# Mutating a minibinder against a XisI-like protein

The target is the XisI-like fdxN element excision controlling factor protein from Cyanophyceae.

Target sequence: METLTYKQLIQDIIQNYADKHPQNQPIETQIVFDPQNHHYLLLYVGWEGEKQIYGCPIHVDIKDNKFWIQRDFTEEGIASQLLEAGVSKENIVLGFRSPFNRQFTDFAAS

Starting binder sequence: SRPRFFFEMFQLHDELGGRPTDEVYDVLDGAARYLRTGDRSFARAAIELLERLAREHPEDAAVFRRMIRAVERLMQ

Folding the sequences together gives this model.
Amino acid sequence: METLTYKQLIQDIIQNYADKHPQNQPIETQIVFDPQNHHYLLLYVGWEGEKQIYGCPIHVDIKDNKFWIQRDFTEEGIASQLLEAGVSKENIVLGFRSPFNRQFTDFAAS
Amino acid sequence: SRPRFFFEMFQLHDELGGRPTDEVYDVLDGAARYLRTGDRSFARAAIELLERLAREHPEDAAVFRRMIRAVERLMQ
Repeated sequence: METLTYKQLIQDIIQNYADKHPQNQPIETQIVFDPQNHHYLLLYVGWEGEKQIYGCPIHVDIKDNKFWIQRDFTEEGIASQLLEAGVSKENIVLGFRSPFNRQFTDFAAS
Repeated sequence: SRPRFFFEMFQLHDELGGRPTDEVYDVLDGAARYLRTGDRSFARAAIELLERLAREHPEDAAVFRRMIRAVERLMQ
């Protein structure tokens, strides 16, 4: 039950981010959702001048009924949005932090 | 402006090969706190961290200095 709600929640958060932060051509925002394997990504793909842009500013996994935030280059913060939606901090892992440094956050270590 | 800053930081972190990860996220957090509160001390702390990183990683110092300039532009 909670995992199905979690899937919908993270997809909504990422879609809303994409809607609020459109990139100018020739940079494309690509959303990649894999709910079967629990990967939720937003990528930038394209060009800025002669520099190719390719990378993933947002990557969230759902593992063992917890959100793993693997990358988060948003001002709003994915963890903050999850908290505001009622997700307990024990179900949020800052995956972009080293395992050692996760111990010193308000969120789960694993 | 603010979306541009986070996009720039994403690009600059990618130029570093995703390292050092924890410290770059501390910079992002400091910038976000500054933007939310107006308290310049958060942005100043982010700059100090980037200055330390430039000293500790001279091979990447040019990228860290570009990150410093991005934070300074937010403070304008």

All structures and binding effects described here are computed, not measured.

## 1. H13→R

What does H13→R do in the binder's first helix?

Prediction: Predicted binding is about the same. Arginine lies against target F73 as histidine does and adds no new partner, while binder F10 loses contact with target C56. The starting design remains the parent sequence.

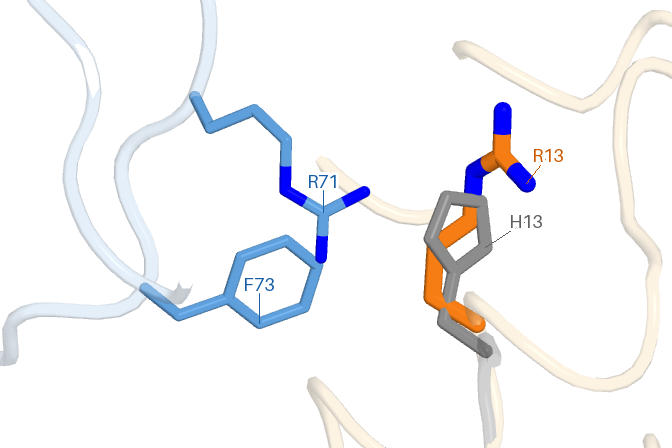
H13→R beside target R71 and F73, with the old side chain gray, the new one orange and target residues blue, as in every close-up. Dashes in these pictures mark polar contacts in a single prediction; the text follows the consensus of the predictions, so the two can differ.

## 2. F6→W

How does a larger ring, F6→W, fare in the same helix?

Prediction: Predicted binding is stronger. Both rings rest on the target loop formed by F73, T74 and E75. With no new partner to explain the gain, tryptophan may simply cover this surface more fully. This variant becomes the parent sequence.

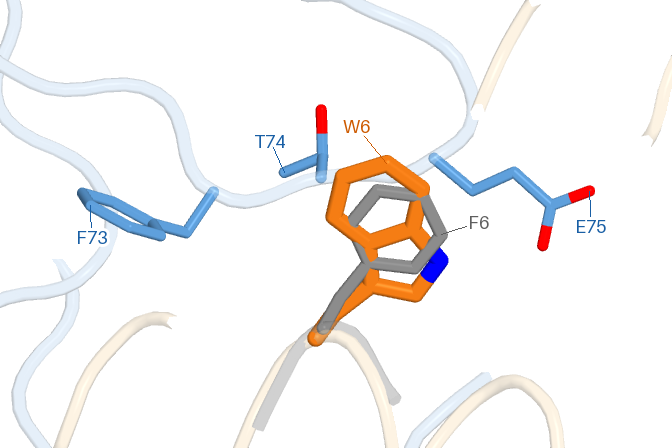
F6→W against target F73, T74 and E75.

## 3. A32→H

What follows from A32→H in the binder's second helix?

Prediction: Modelled binding is essentially unchanged. Alanine only grazes target E75, whereas histidine leans on it and hydrogen-bonds to the target backbone at T74 and E75. Binder W6 also gains a hydrogen bond to E75. These bonds may only replace ones made with water. The mutation is not kept.

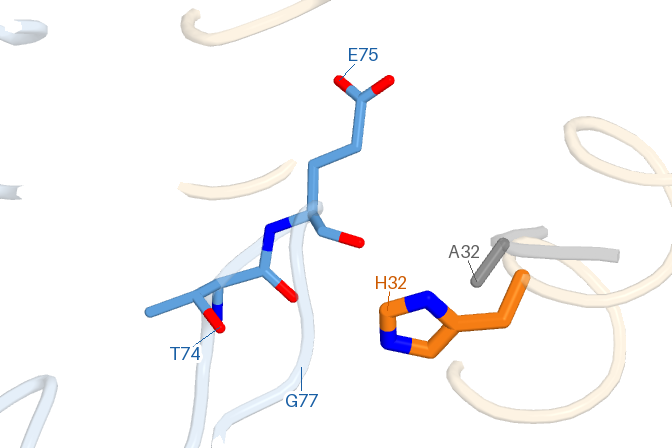
A32→H near target T74, E75 and G77.

## 4. W6→V and L35→N

What happens when W6→V in the first helix accompanies L35→N in the second?

Prediction: The pair makes predicted binding weaker. Valine still meets target F73, T74 and E75, but asparagine loses leucine's contact with E75. Elsewhere, binder F7 trades target I27 for Q23, and binder D14 loses its salt bridge to target R71. Binder Q11 gains a hydrogen bond to target E48, and binder V24 reaches target F73.

Reduced nonpolar coverage of the loop is a plausible cause, though the two mutations cannot be separated. Neither is kept.

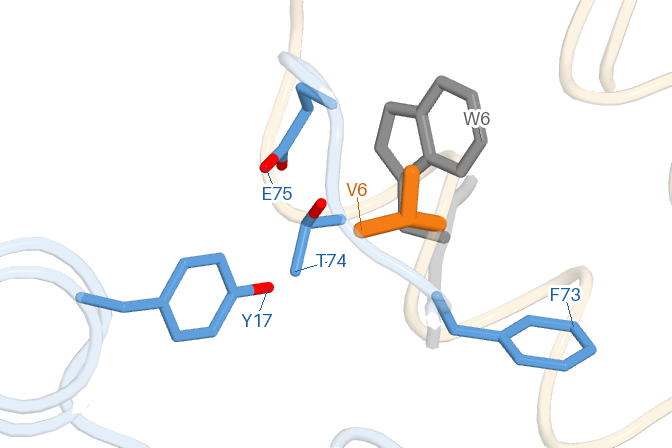
W6→V with target Y17, F73, T74 and E75.

## 5. H13→Y and R66→Q

How does the binder respond to H13→Y in its first helix and R66→Q in its fourth?

Prediction: Binding is predicted to be stronger. Tyrosine keeps histidine's contact with target F73 and also lies against target R71. Binder R66 sits near the similarly charged target K51, while neutral glutamine makes no lasting contact. Broader packing, relief of repulsion or both could account for the gain. Both mutations join W6 in the parent sequence.

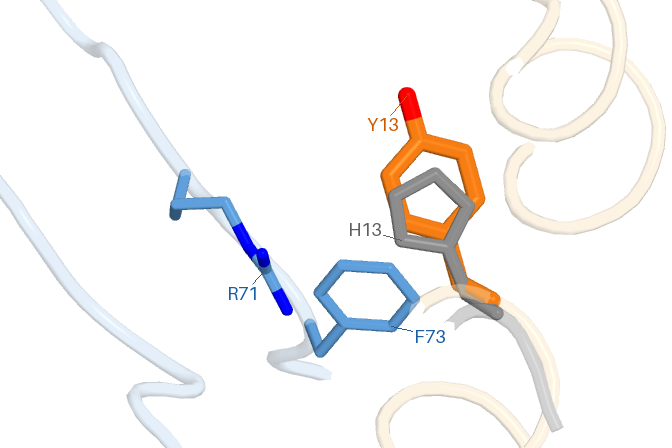
H13→Y beside target R71 and F73.

## 6. F10→R

What is the effect of placing a charge in the binder's first helix with F10→R?

Prediction: Predicted binding holds about level. Phenylalanine touches target Y44, G55, P57 and F73. Arginine gives up Y44, adds C56 and keeps the rest, so its long hydrocarbon stem may stand in for the ring. The parent sequence retains F10.

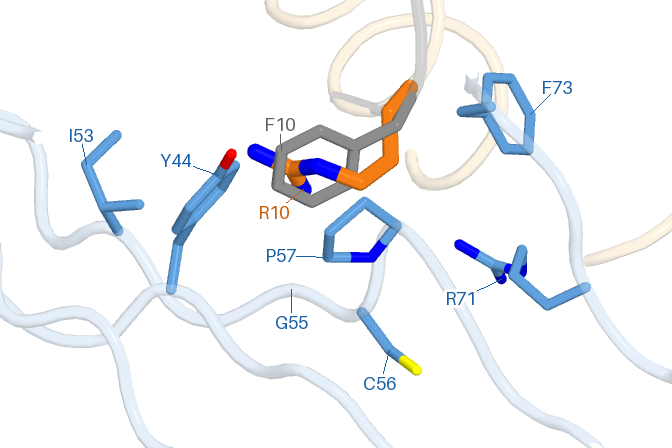
F10→R among target Y44, I53, G55, C56, P57, R71 and F73.

## 7. M9→R and A32→L

What comes of combining M9→R in the first helix with A32→L in the second?

Prediction: Modelled binding is far weaker. In the parent sequence, M9 rests on target F73 and A32 just reaches target E75. The variant cannot be placed reliably on the target, so its contacts offer no explanation. Losing methionine's nonpolar packing is one possibility, but leucine could also contribute. Both mutations are dropped.

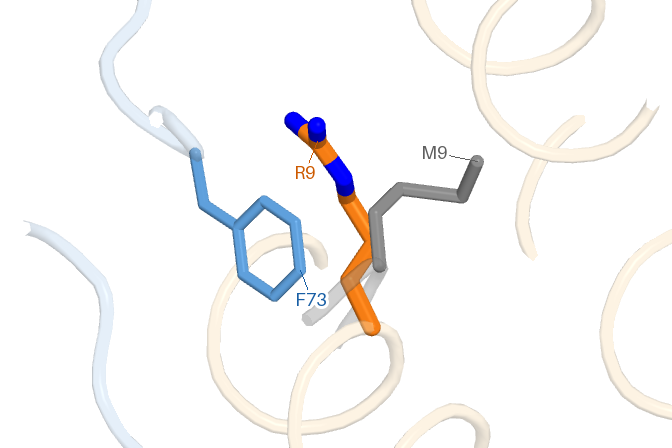
M9→R with target F73.

## 8. F10→M and T21→S

How do F10→M in the first helix and T21→S in the second affect the binder?

Prediction: Together they give stronger predicted binding. Methionine keeps the ring's contacts with target Y44, G55, P57 and F73 and adds C56, perhaps because a flexible chain follows this surface more closely. Serine brushes target F96, where threonine has no persistent contact. Neither mutation can be credited alone, and both enter the parent sequence.

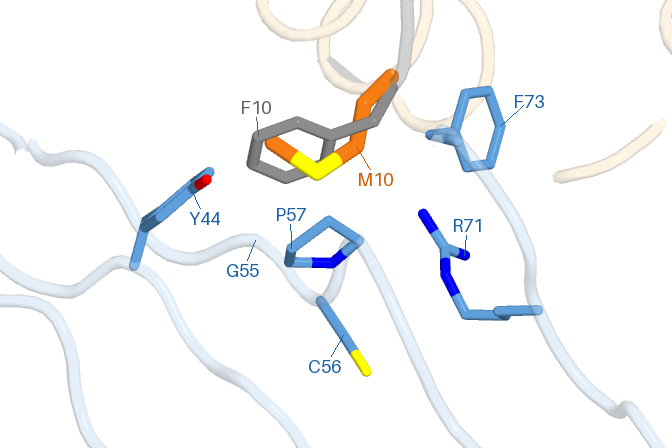
F10→M among target Y44, G55, C56, P57, R71 and F73.

## 9. W6→Q and M10→Y

What results from W6→Q and M10→Y, one turn apart on the first helix?

Prediction: Predicted binding becomes much weaker. Glutamine keeps target F73 but loses tryptophan's contacts with T74 and E75. Tyrosine retains methionine's partners except target C56, and binder P3 parts from target H21. Thinner coverage of the loop and a poorer fit at position 10 may both matter. The parent sequence stays as it is.

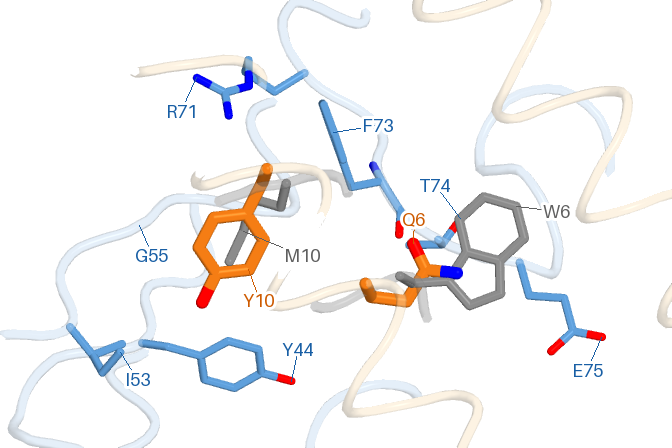
W6→Q and M10→Y with target Y44, I53, G55, R71, F73, T74 and E75.

## 10. L35→I and Q66→R

What about L35→I in the second helix, with Q66→R in the fourth?

Prediction: There is little change in predicted binding. Isoleucine sits against target E75 as leucine does, and binder W6 gains a hydrogen bond to E75. Arginine again brings a positive charge near target K51, which glutamine avoids. This hints that tyrosine matters more than glutamine in variant 5, although offsetting effects are possible. Neither mutation is adopted.

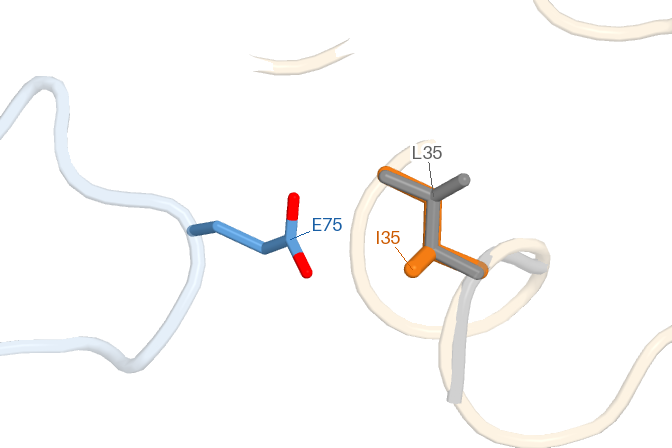
L35→I beside target E75.

## 11. W6→F and Y25→H

How does the binder fare with W6→F in its first helix and Y25→H in its second?

Prediction: Computed binding stays comparable. Phenylalanine keeps tryptophan's contacts with target F73, T74 and E75. Histidine still touches target F96 but loses tyrosine's packing on F73 and its hydrogen bond to the target D72 backbone. The contacts do not explain why this costs so little, and tryptophan's advantage in variant 2 may depend on context. W6 and Y25 remain.

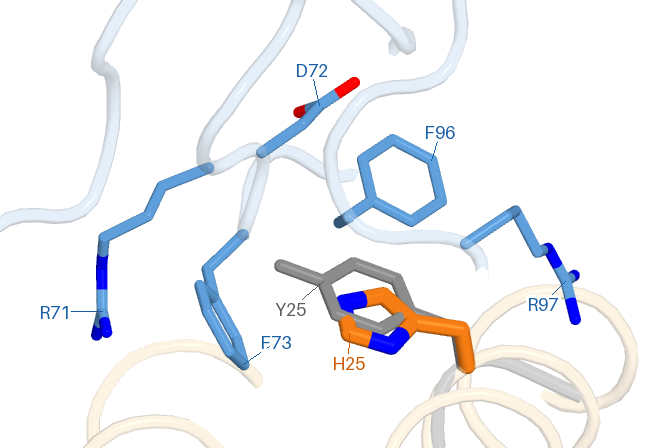
Y25→H near target R71, D72, F73, F96 and R97.

## 12. R2→K

Does R2→K, at the start of the binder's first helix, make a difference?

Prediction: Modelled binding hardly moves. Arginine forms a salt bridge with target E75, while lysine only skims that residue. The bridge therefore seems to add little, or a nearby positive charge may suffice. The parent sequence keeps R2.

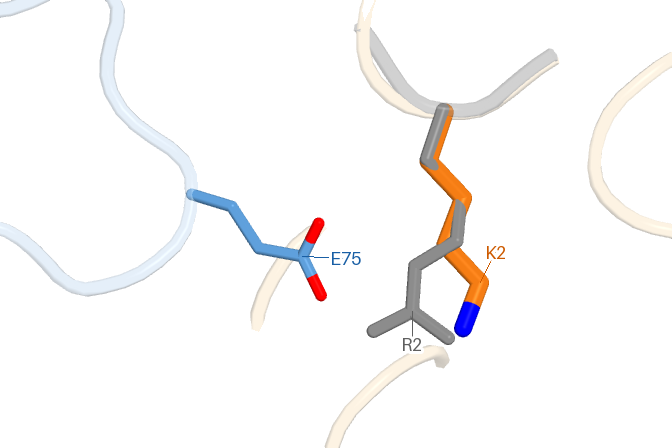
R2→K near target E75.

## 13. M9→Q and L35→E

What happens with M9→Q in the first helix and L35→E in the second?

Prediction: This variant's predicted binding is weaker. Glutamine still touches target F73 but offers the ring a more polar partner than methionine. Glutamate, like leucine, lies against target E75, but now two negative charges sit together. Either mismatch could be responsible, and both mutations are discarded.

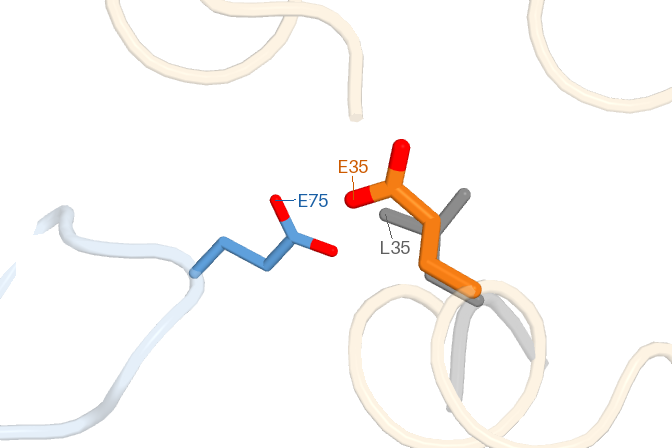
L35→E beside target E75.

## 14. A32→E

How does an acidic side chain, A32→E, affect the binder's second helix?

Prediction: No clear change in predicted binding follows. Like alanine, glutamate makes only glancing contact with target E75, so its charge may stay far enough away to be tolerated. Binder P3 also loses contact with target H21. A32 is retained.

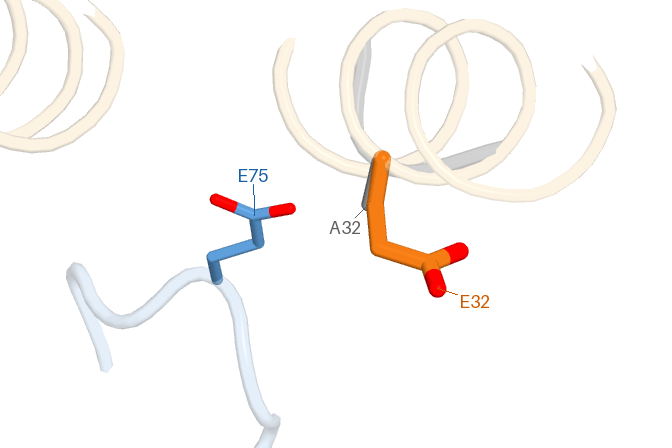
A32→E near target E75.

## 15. P3→S and M9→R

What do P3→S and M9→R do together in the first helix?

Prediction: Binding is predicted to be far weaker. Proline rests on target H21 and methionine on target F73, but their replacements hardly reach those partners. Binder W6 gains a hydrogen bond to target E75. M9→R is shared with variant 7, making it the likelier cause, though it is never tested alone. Neither mutation is carried forward.

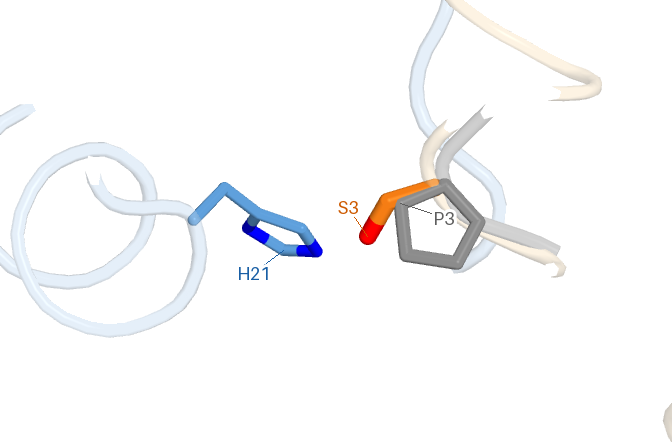
P3→S beside target H21.

## 16. A32→R

What does a basic side chain, A32→R, bring to the binder's second helix?

Prediction: Predicted binding remains about the same. Where alanine just brushes target E75, arginine lies against E75 and G77, forms a salt bridge with target D72 and hydrogen-bonds to the D72 and T74 backbone. Binder Y25 also gains packing on D72. The cost of immobilizing and dehydrating arginine may cancel these gains. The mutation is not kept.

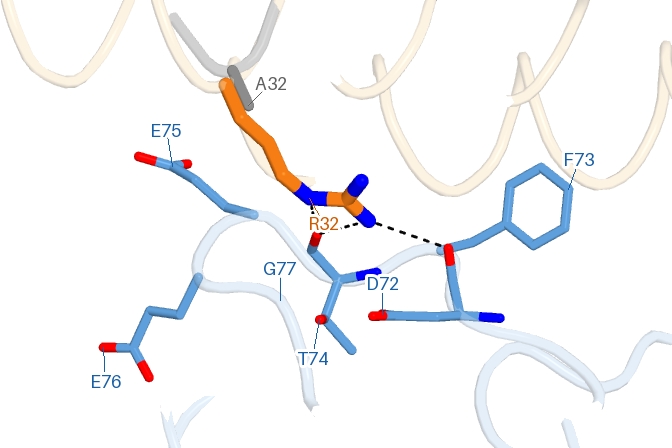
A32→R with target D72, F73, T74, E75, E76 and G77.

## What this target wants from a binder

The best design is variant 8, carrying F6→W, F10→M, H13→Y, T21→S and R66→Q. Its modelled interface is confident, and its predicted binding is far stronger than the starting design's.

Final binder sequence: SRPRFWFEMMQLYDELGGRPSDEVYDVLDGAARYLRTGDRSFARAAIELLERLAREHPEDAAVFRQMIRAVERLMQ

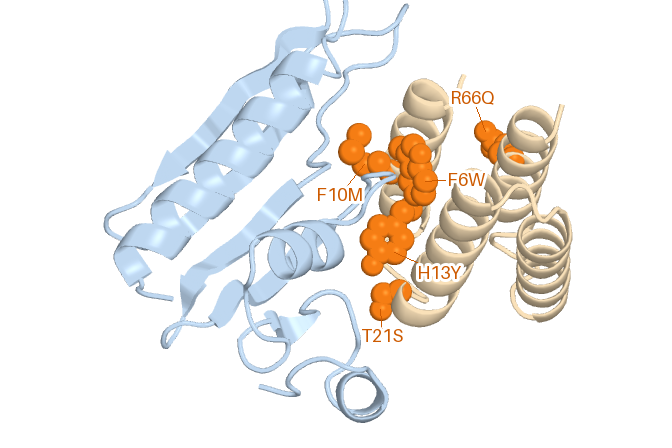
The final complex, with the target pale blue, the binder pale orange and side chains that differ from the start as orange spheres.

The predictions favor nonpolar and aromatic side chains around target F73, supplied by binder W6, M9, M10, Y13, Y25 and L28. They point to a large ring at position 6, methionine at 9, tyrosine at 13 and leucine or isoleucine at 35. At position 10, methionine fits the surface formed by target Y44, G55, C56 and P57, although arginine is also tolerated there. Most of these preferences come from paired mutations and remain inferences.

Charged contacts surround this center, with binder D22, D26 and D29 meeting target R97. Binder R2, R4, D14 and E15 pair with target E75, E48, R71 and K51, respectively. Of these binder positions, only 2 is varied, so the importance of the others is unknown.

The predictions argue against polar replacements at binder positions 9 and 35, especially arginine at 9, and against giving up the ring at 6. Extra hydrogen bonds or a salt bridge from position 32 bring no predicted gain.